A nanobody against a TfoX family protein

A tyrosine flanked by acidic residues marked the site on the target, a TfoX family protein from Neisseriales. It lay on a helix near the N terminus, and a second helix, rich in glutamate, supplied much of the remaining surface. All structures and binding effects described here were computed, and none was measured.

Target sequence: MSRDNGFKEYILNDVLVHLGNIRARAMFSGYGIYWHDAFVALIAEGELYAKANADLKVKYSALGCHPFSYAKSDGKITEMNYMSVDEASLEDPRMIKARFEEALDVALQAPKKPSRKINKKPKLK

Starting nanobody sequence: DVQLQESGGGLVQAGGSLRLSCAASGSISSFYPMGWWRQAPGKEREFVARIYNNGRTYLADSVKGRFTISIDSAENTLALQMNRLKPEDTAVYYCFAYLRRRYWGQGTQVTVSS

The predicted pose of the binder on its target:
């Protein structure tokens, strides 16, 4: 297991330098990034990924970003709720802050296991 | 401290090519990432290209398909190959490199005449 410590330092100390309350933790072969104590982003395989709900996945896919994913046993690809950060954002403090604000909003609004509410389904009527 | 020195700038006609080089005072493999920015008169510095130590590259949309960024380990240099140059590519081009902080070169002038 190896981590790209140089990329992590670049992200934390150059790209994100203007954001307060950023922390990183080692995770397997990458890093998890916390902003205001919420897990908002991760670094894997030399790329930065930010937390994204379904709407943000559509938005960033249209901009050429891709989801963080990994292969399960049997070769099936599992897609996570994180989208790569566009390279233009890495060069602009205003853009990266806005991207991280979107990720923070997702992290603060989404409980980890939403329960499906019992309701009147059409077949019960 | 790290010193970066650009070379290869000059005057070229539109449609022409130039190759910029950036020499570093330390081993170029120690920097992550390296790249190029440019600044036209009266404008803010603009991102051009970045290369990571795993070989992955990114170019700004305005130069994609025309410019190529590479590292020459044998020459210990970062290069920017600029093809199909346009007058709007006229700028001072700056090399940058990251090693615990961002370092900048002094810049080299590229002028593209119509």

Numbering runs sequentially along each chain, without an antibody scheme. The target's tyrosine was Tyr10, and the binder's Pro33 (CDR1) and Tyr98 (CDR3) rested against it. The binder's Arg50 and Arg56 (CDR2) formed salt bridges to target Glu87, and its Arg102 (CDR3) paired with target Asp14. This design was the first lead, and each candidate was made from the current lead and compared with it.

The first candidate combined Arg56Asn and Tyr58His in CDR2 and was predicted to weaken binding. Arg56 had paired with target Glu87 and hydrogen-bonded to the backbone of target Gly46, while Tyr58 had leaned on Glu87. Asparagine is too short and too neutral to copy arginine, a possible cause, but no reliable pose emerged.

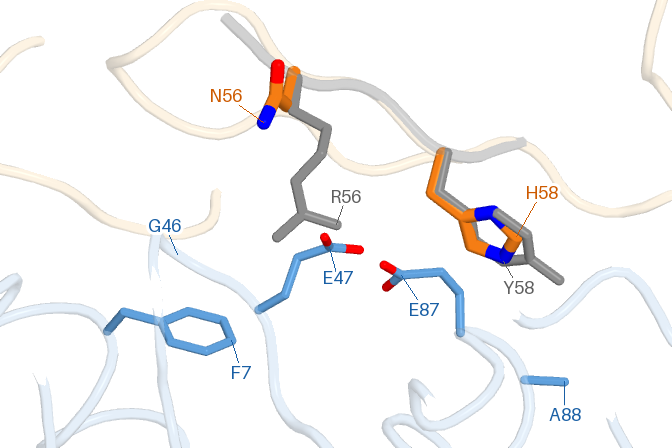
Arg56Asn and Tyr58His overlaid on the earlier pose near target Gly46 and Glu87, with old side chains gray, new ones orange and target residues blue. Only one of the repeated predictions is pictured each time, with dashes for its possible hydrogen bonds; some don't hold up in repeat predictions, and the text doesn't count them.

Tyr98Gln with Arg102Asn, both in CDR3, was disfavored by the calculation. Tyr98 had covered target Glu9, Tyr10 and Asp14 and hydrogen-bonded to the Glu9 backbone. The two amides offered neither its ring nor the charge that Arg102 had presented to Asp14, and the binder's position became uncertain.

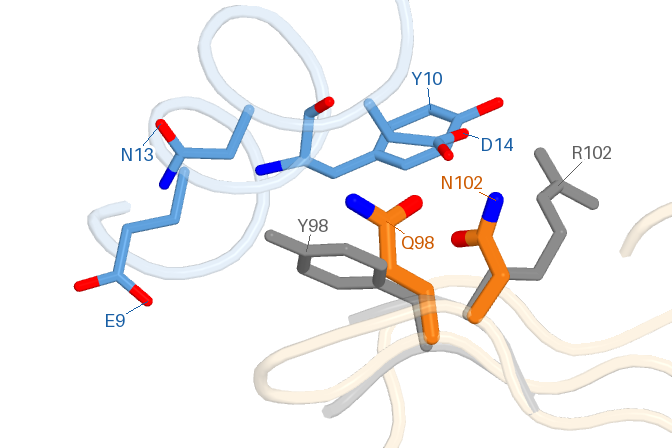
Tyr98Gln and Arg102Asn overlaid on the earlier pose beside target Glu9, Tyr10 and Asp14.

Tyr52Phe with Tyr98Phe was predicted to strengthen binding greatly, and both edits were carried forward. In CDR2, residue 52 gave up its hydrogen bond to target Glu87, kept its contact with Phe7 and added Tyr10. Phe98 lost the bond to the Glu9 backbone but extended its packing to target Asn13. Removing the hydroxyls may have let the rings settle more closely, although their separate contributions were unknown.

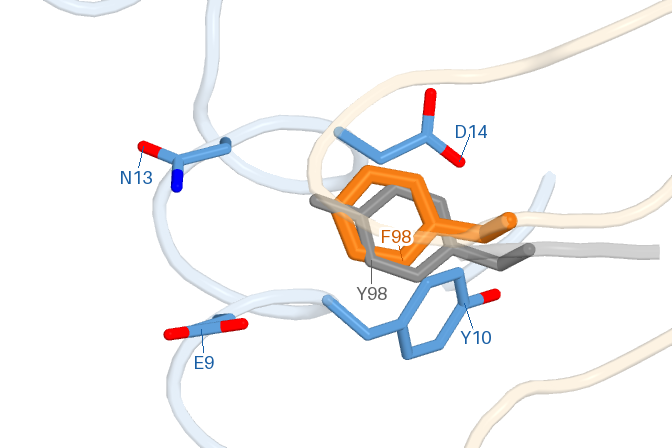
Tyr98Phe beside target Glu9, Tyr10, Asn13 and Asp14.

The CDR1 edits Ile28Val and Pro33Ala were predicted to stabilize the complex substantially, and this candidate became the current lead. Residue 28 had no lasting target contact in either form, and alanine touched target Tyr10 as proline had. The gains lay elsewhere: the binder's Tyr32 reached Tyr10, its framework Glu44 paired with target Arg94, and its Arg100 backbone hydrogen-bonded to target Asn13. Replacing the rigid proline perhaps let the loop adjust, but neither edit was tested alone.

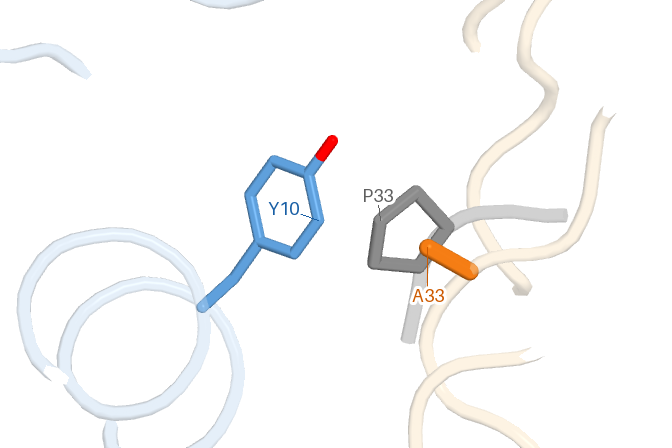
Pro33Ala next to target Tyr10.

With Tyr58Pro and Arg100Gly, predicted binding was much weaker. In the current lead, Tyr58 lay across target Glu87, Ala88 and Glu91, and Arg100 in CDR3 met Asn13 through its backbone. Proline restricts a backbone and glycine loosens it, so either could have disturbed the local shape. The complex could not be modelled with confidence.

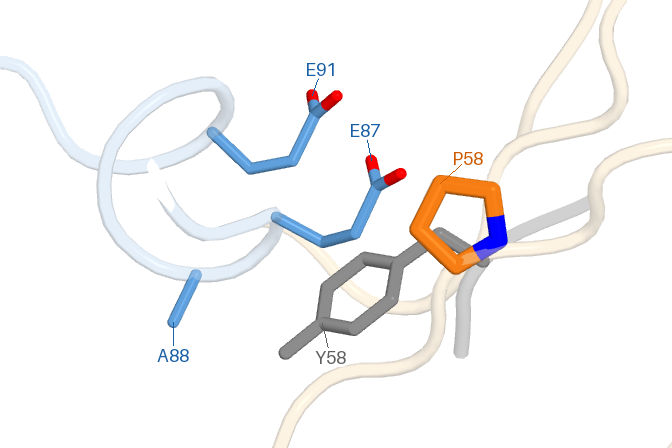
Tyr58Pro near target Glu87, Ala88 and Glu91.

Phe52Tyr with Phe98Leu was far inferior by the score and gave no dependable pose. Both phenylalanines had touched target Tyr10. One edit restored a hydroxyl beside the target's aromatic residues, and the other replaced a flat ring with a smaller, branched side chain. Hydrophobic character alone may not have been enough at position 98.

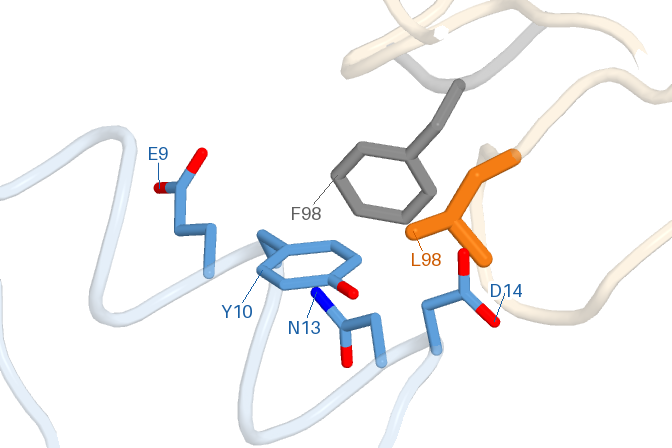
Phe98Leu beside target Glu9, Tyr10, Asn13 and Asp14.

The calculation strongly disfavored Tyr32Leu with Phe98Asn. Tyr32 had covered target Gly6, Phe7 and Tyr10, and Phe98 had continued that cover along the helix to Asp14. Glycine leaves a helix surface open for a flat ring to lie against, so losing both rings plausibly cost much of the fit. The binding mode was unresolved.

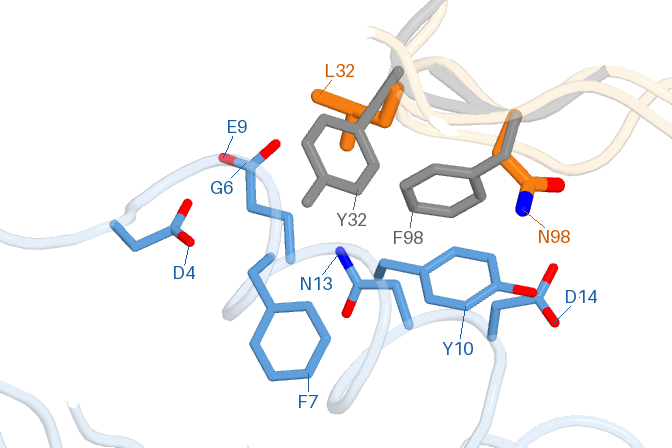
Tyr32Leu and Phe98Asn overlaid on the earlier pose along target Gly6, Phe7, Tyr10 and Asp14.

Arg56Lys with Tyr58Lys was predicted to destabilize the complex severely, with no trustworthy placement. Positive charge might seem suited to target Glu87 and Glu91. Lysine, however, lacks the broad guanidinium group with which arginine can engage both Glu87 and the Gly46 backbone, and it has no ring to replace Tyr58. Shape probably mattered as well as charge.

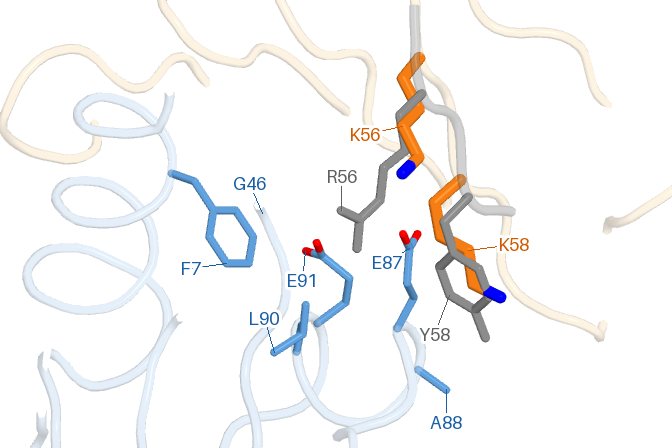
Arg56Lys and Tyr58Lys near target Gly46, Glu87, Ala88 and Glu91.

Tyr32Ala with Phe98Arg made predicted binding much weaker. Alanine removed most of the side chain that had covered target Gly6, Phe7 and Tyr10. Arginine could in principle have paired with target Glu9 or Asp14, but no credible pose supported that, again suggesting a need for rings along this helix.

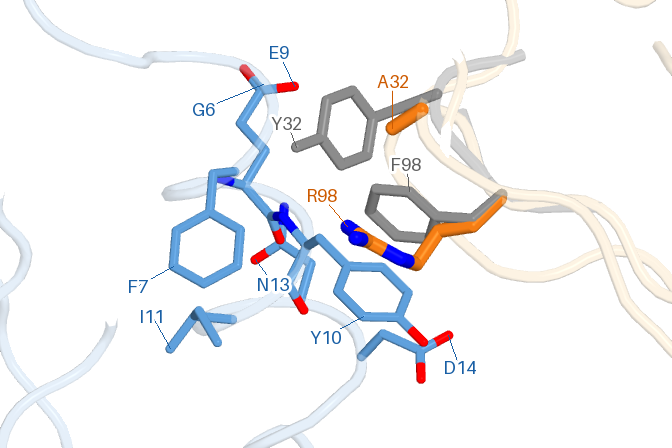
Tyr32Ala and Phe98Arg overlaid on the earlier pose near target Gly6, Phe7, Glu9, Tyr10 and Asp14.

Arg50Tyr with Arg56Tyr was heavily disfavored by the calculation, which left the arrangement in doubt. Arg50 had formed salt bridges to target Glu87 and Glu91, and Arg56 had shared Glu87. Tyrosine can donate a hydrogen bond but cannot balance a negative charge, so this acidic patch probably lacked suitable partners.

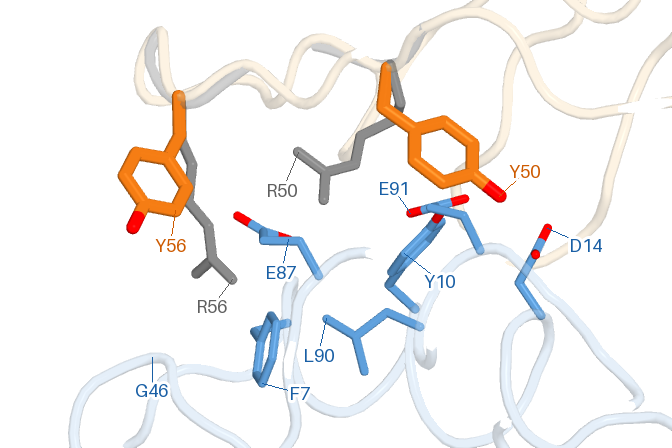
Arg50Tyr and Arg56Tyr overlaid on the earlier pose near target Gly46, Glu87 and Glu91.

Tyr58Arg with Arg102Asn was predicted to weaken binding sharply. The pair removed the ring lying on target Glu87, Ala88 and Glu91 and the charge facing target Asp14. A new arginine near the glutamates apparently did not compensate, though the lack of a firm pose left the cause open.

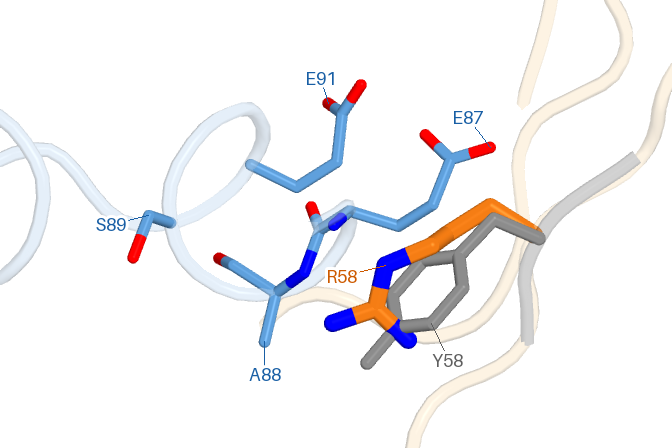
Tyr58Arg overlaid on the earlier pose beside target Glu87, Ala88 and Glu91.

Tyr58His with Phe98Pro was inferior by the score. The binder shifted, with His58 touching only target Glu91 and Pro98 keeping Tyr10, Asn13 and Asp14 but losing Glu9. The binder's Trp37 met target Val17 and His18, and its Arg50 paired with Asp14. These gains seemingly failed to offset the loss of contacts from binder Ala33 to Tyr10, Glu44 to Arg94 and Phe47 to Glu91.

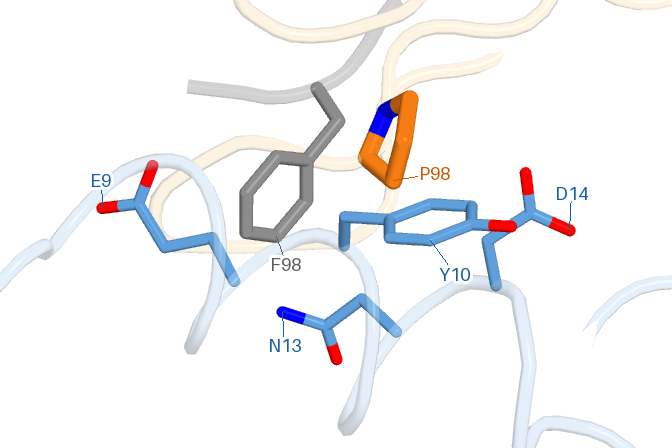
Phe98Pro near target Glu9, Tyr10, Asn13 and Asp14, with the old binder laid onto the new pose.

For Ala33Asn with Phe52Tyr, predicted binding was far weaker. Asn33 only grazed target Tyr10, and Tyr52 left Phe7 and Tyr10 to hydrogen-bond with Glu87. The binder's Arg50 gained a hydrogen bond to Tyr10 and its Arg102 a salt bridge to Glu91, while Arg56 lost the Gly46 backbone. The new polar contacts appeared to be a poor exchange for packing on the target's rings.

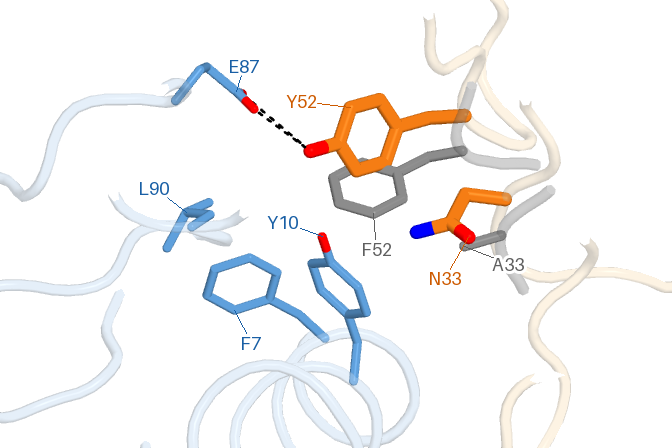
Ala33Asn and Phe52Tyr near target Phe7, Tyr10 and Glu87.

Arg56His with Arg100Lys was predicted to destabilize the complex. His56 still hydrogen-bonded to target Glu87 and lay against it, but the salt bridge and the bond to Gly46 were gone, as might be expected of a shorter, mostly neutral side chain. Lys100 scarcely reached target Asn13. Either change could have contributed.

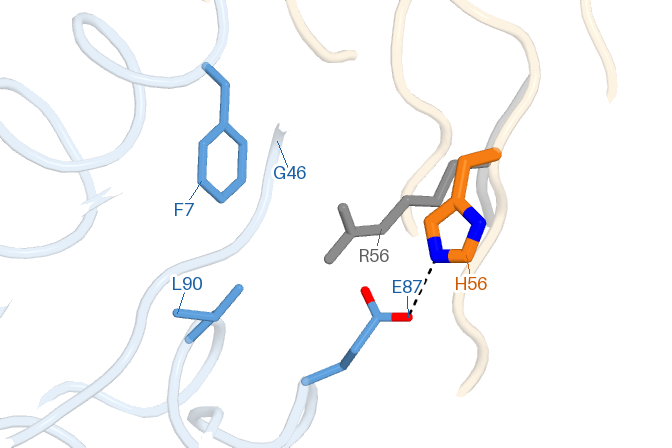
Arg56His near target Gly46 and Glu87.

Ala33Ile with Phe52Tyr was greatly inferior by the score, and its pose was unreliable. Ala33 and Phe52 had both touched target Tyr10, so a branched side chain and an added hydroxyl may have crowded that spot. Every return to Tyr52 had been disfavored, though always alongside another edit.

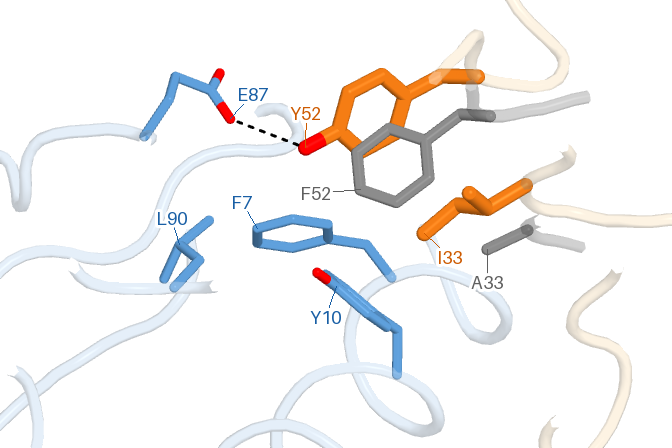
Ala33Ile and Phe52Tyr near target Phe7, Tyr10 and Glu87.

Ala33Leu with Arg50His was predicted to weaken binding considerably. Leucine added bulk where alanine had met target Tyr10, and histidine lacked the length and steady charge with which Arg50 had joined Glu87 and Glu91. Both explanations remained inferences, since the model settled on no clear pose.

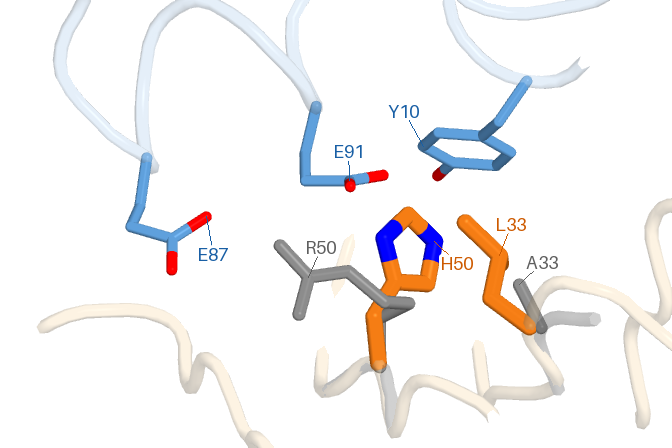
Ala33Leu and Arg50His overlaid on the earlier pose near target Tyr10, Glu87 and Glu91.

The best design overall carried Ile28Val, Pro33Ala, Tyr52Phe and Tyr98Phe. Its predicted binding was far stronger than that of the starting nanobody, and its interface was modelled with confidence.

Final nanobody sequence: DVQLQESGGGLVQAGGSLRLSCAASGSVSSFYAMGWWRQAPGKEREFVARIFNNGRTYLADSVKGRFTISIDSAENTLALQMNRLKPEDTAVYYCFAFLRRRYWGQGTQVTVSS

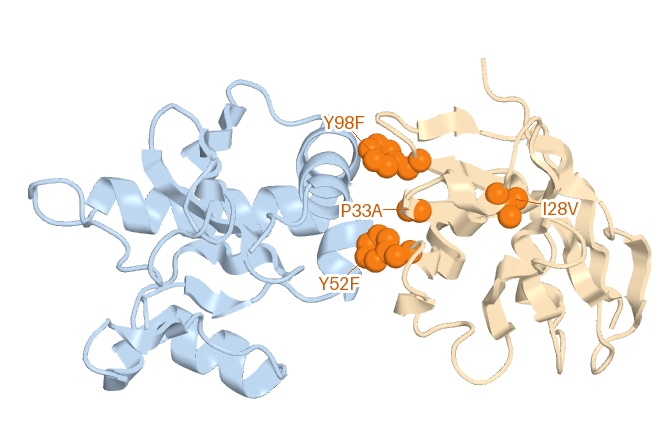
The whole final complex, with the target pale blue, the binder pale orange and the side chains that differ from the start as orange spheres.

The predictions favored a binder that surrounded target Tyr10 and its helical neighbours with rings: tyrosine at binder position 32 and phenylalanine at 52 and 98, with a small alanine at 33. For the acidic surface, they favored Arg50 and Arg56 facing target Glu87, with Arg50 also reaching Glu91, Tyr58 lying across that helix, and Arg102 facing Asp14. Binder Phe47 on Glu91, Glu44 opposite Arg94 and the Arg100 backbone at Asn13 completed the interface.

Because edits came in pairs, the preferences at single positions remained inferences. Taken together, the calculations argued against restoring the hydroxyl at 52, placing asparagine, leucine or isoleucine at 33, giving up the rings at 32, 58 or 98, and replacing the salt-bridging arginines, even with lysine or histidine.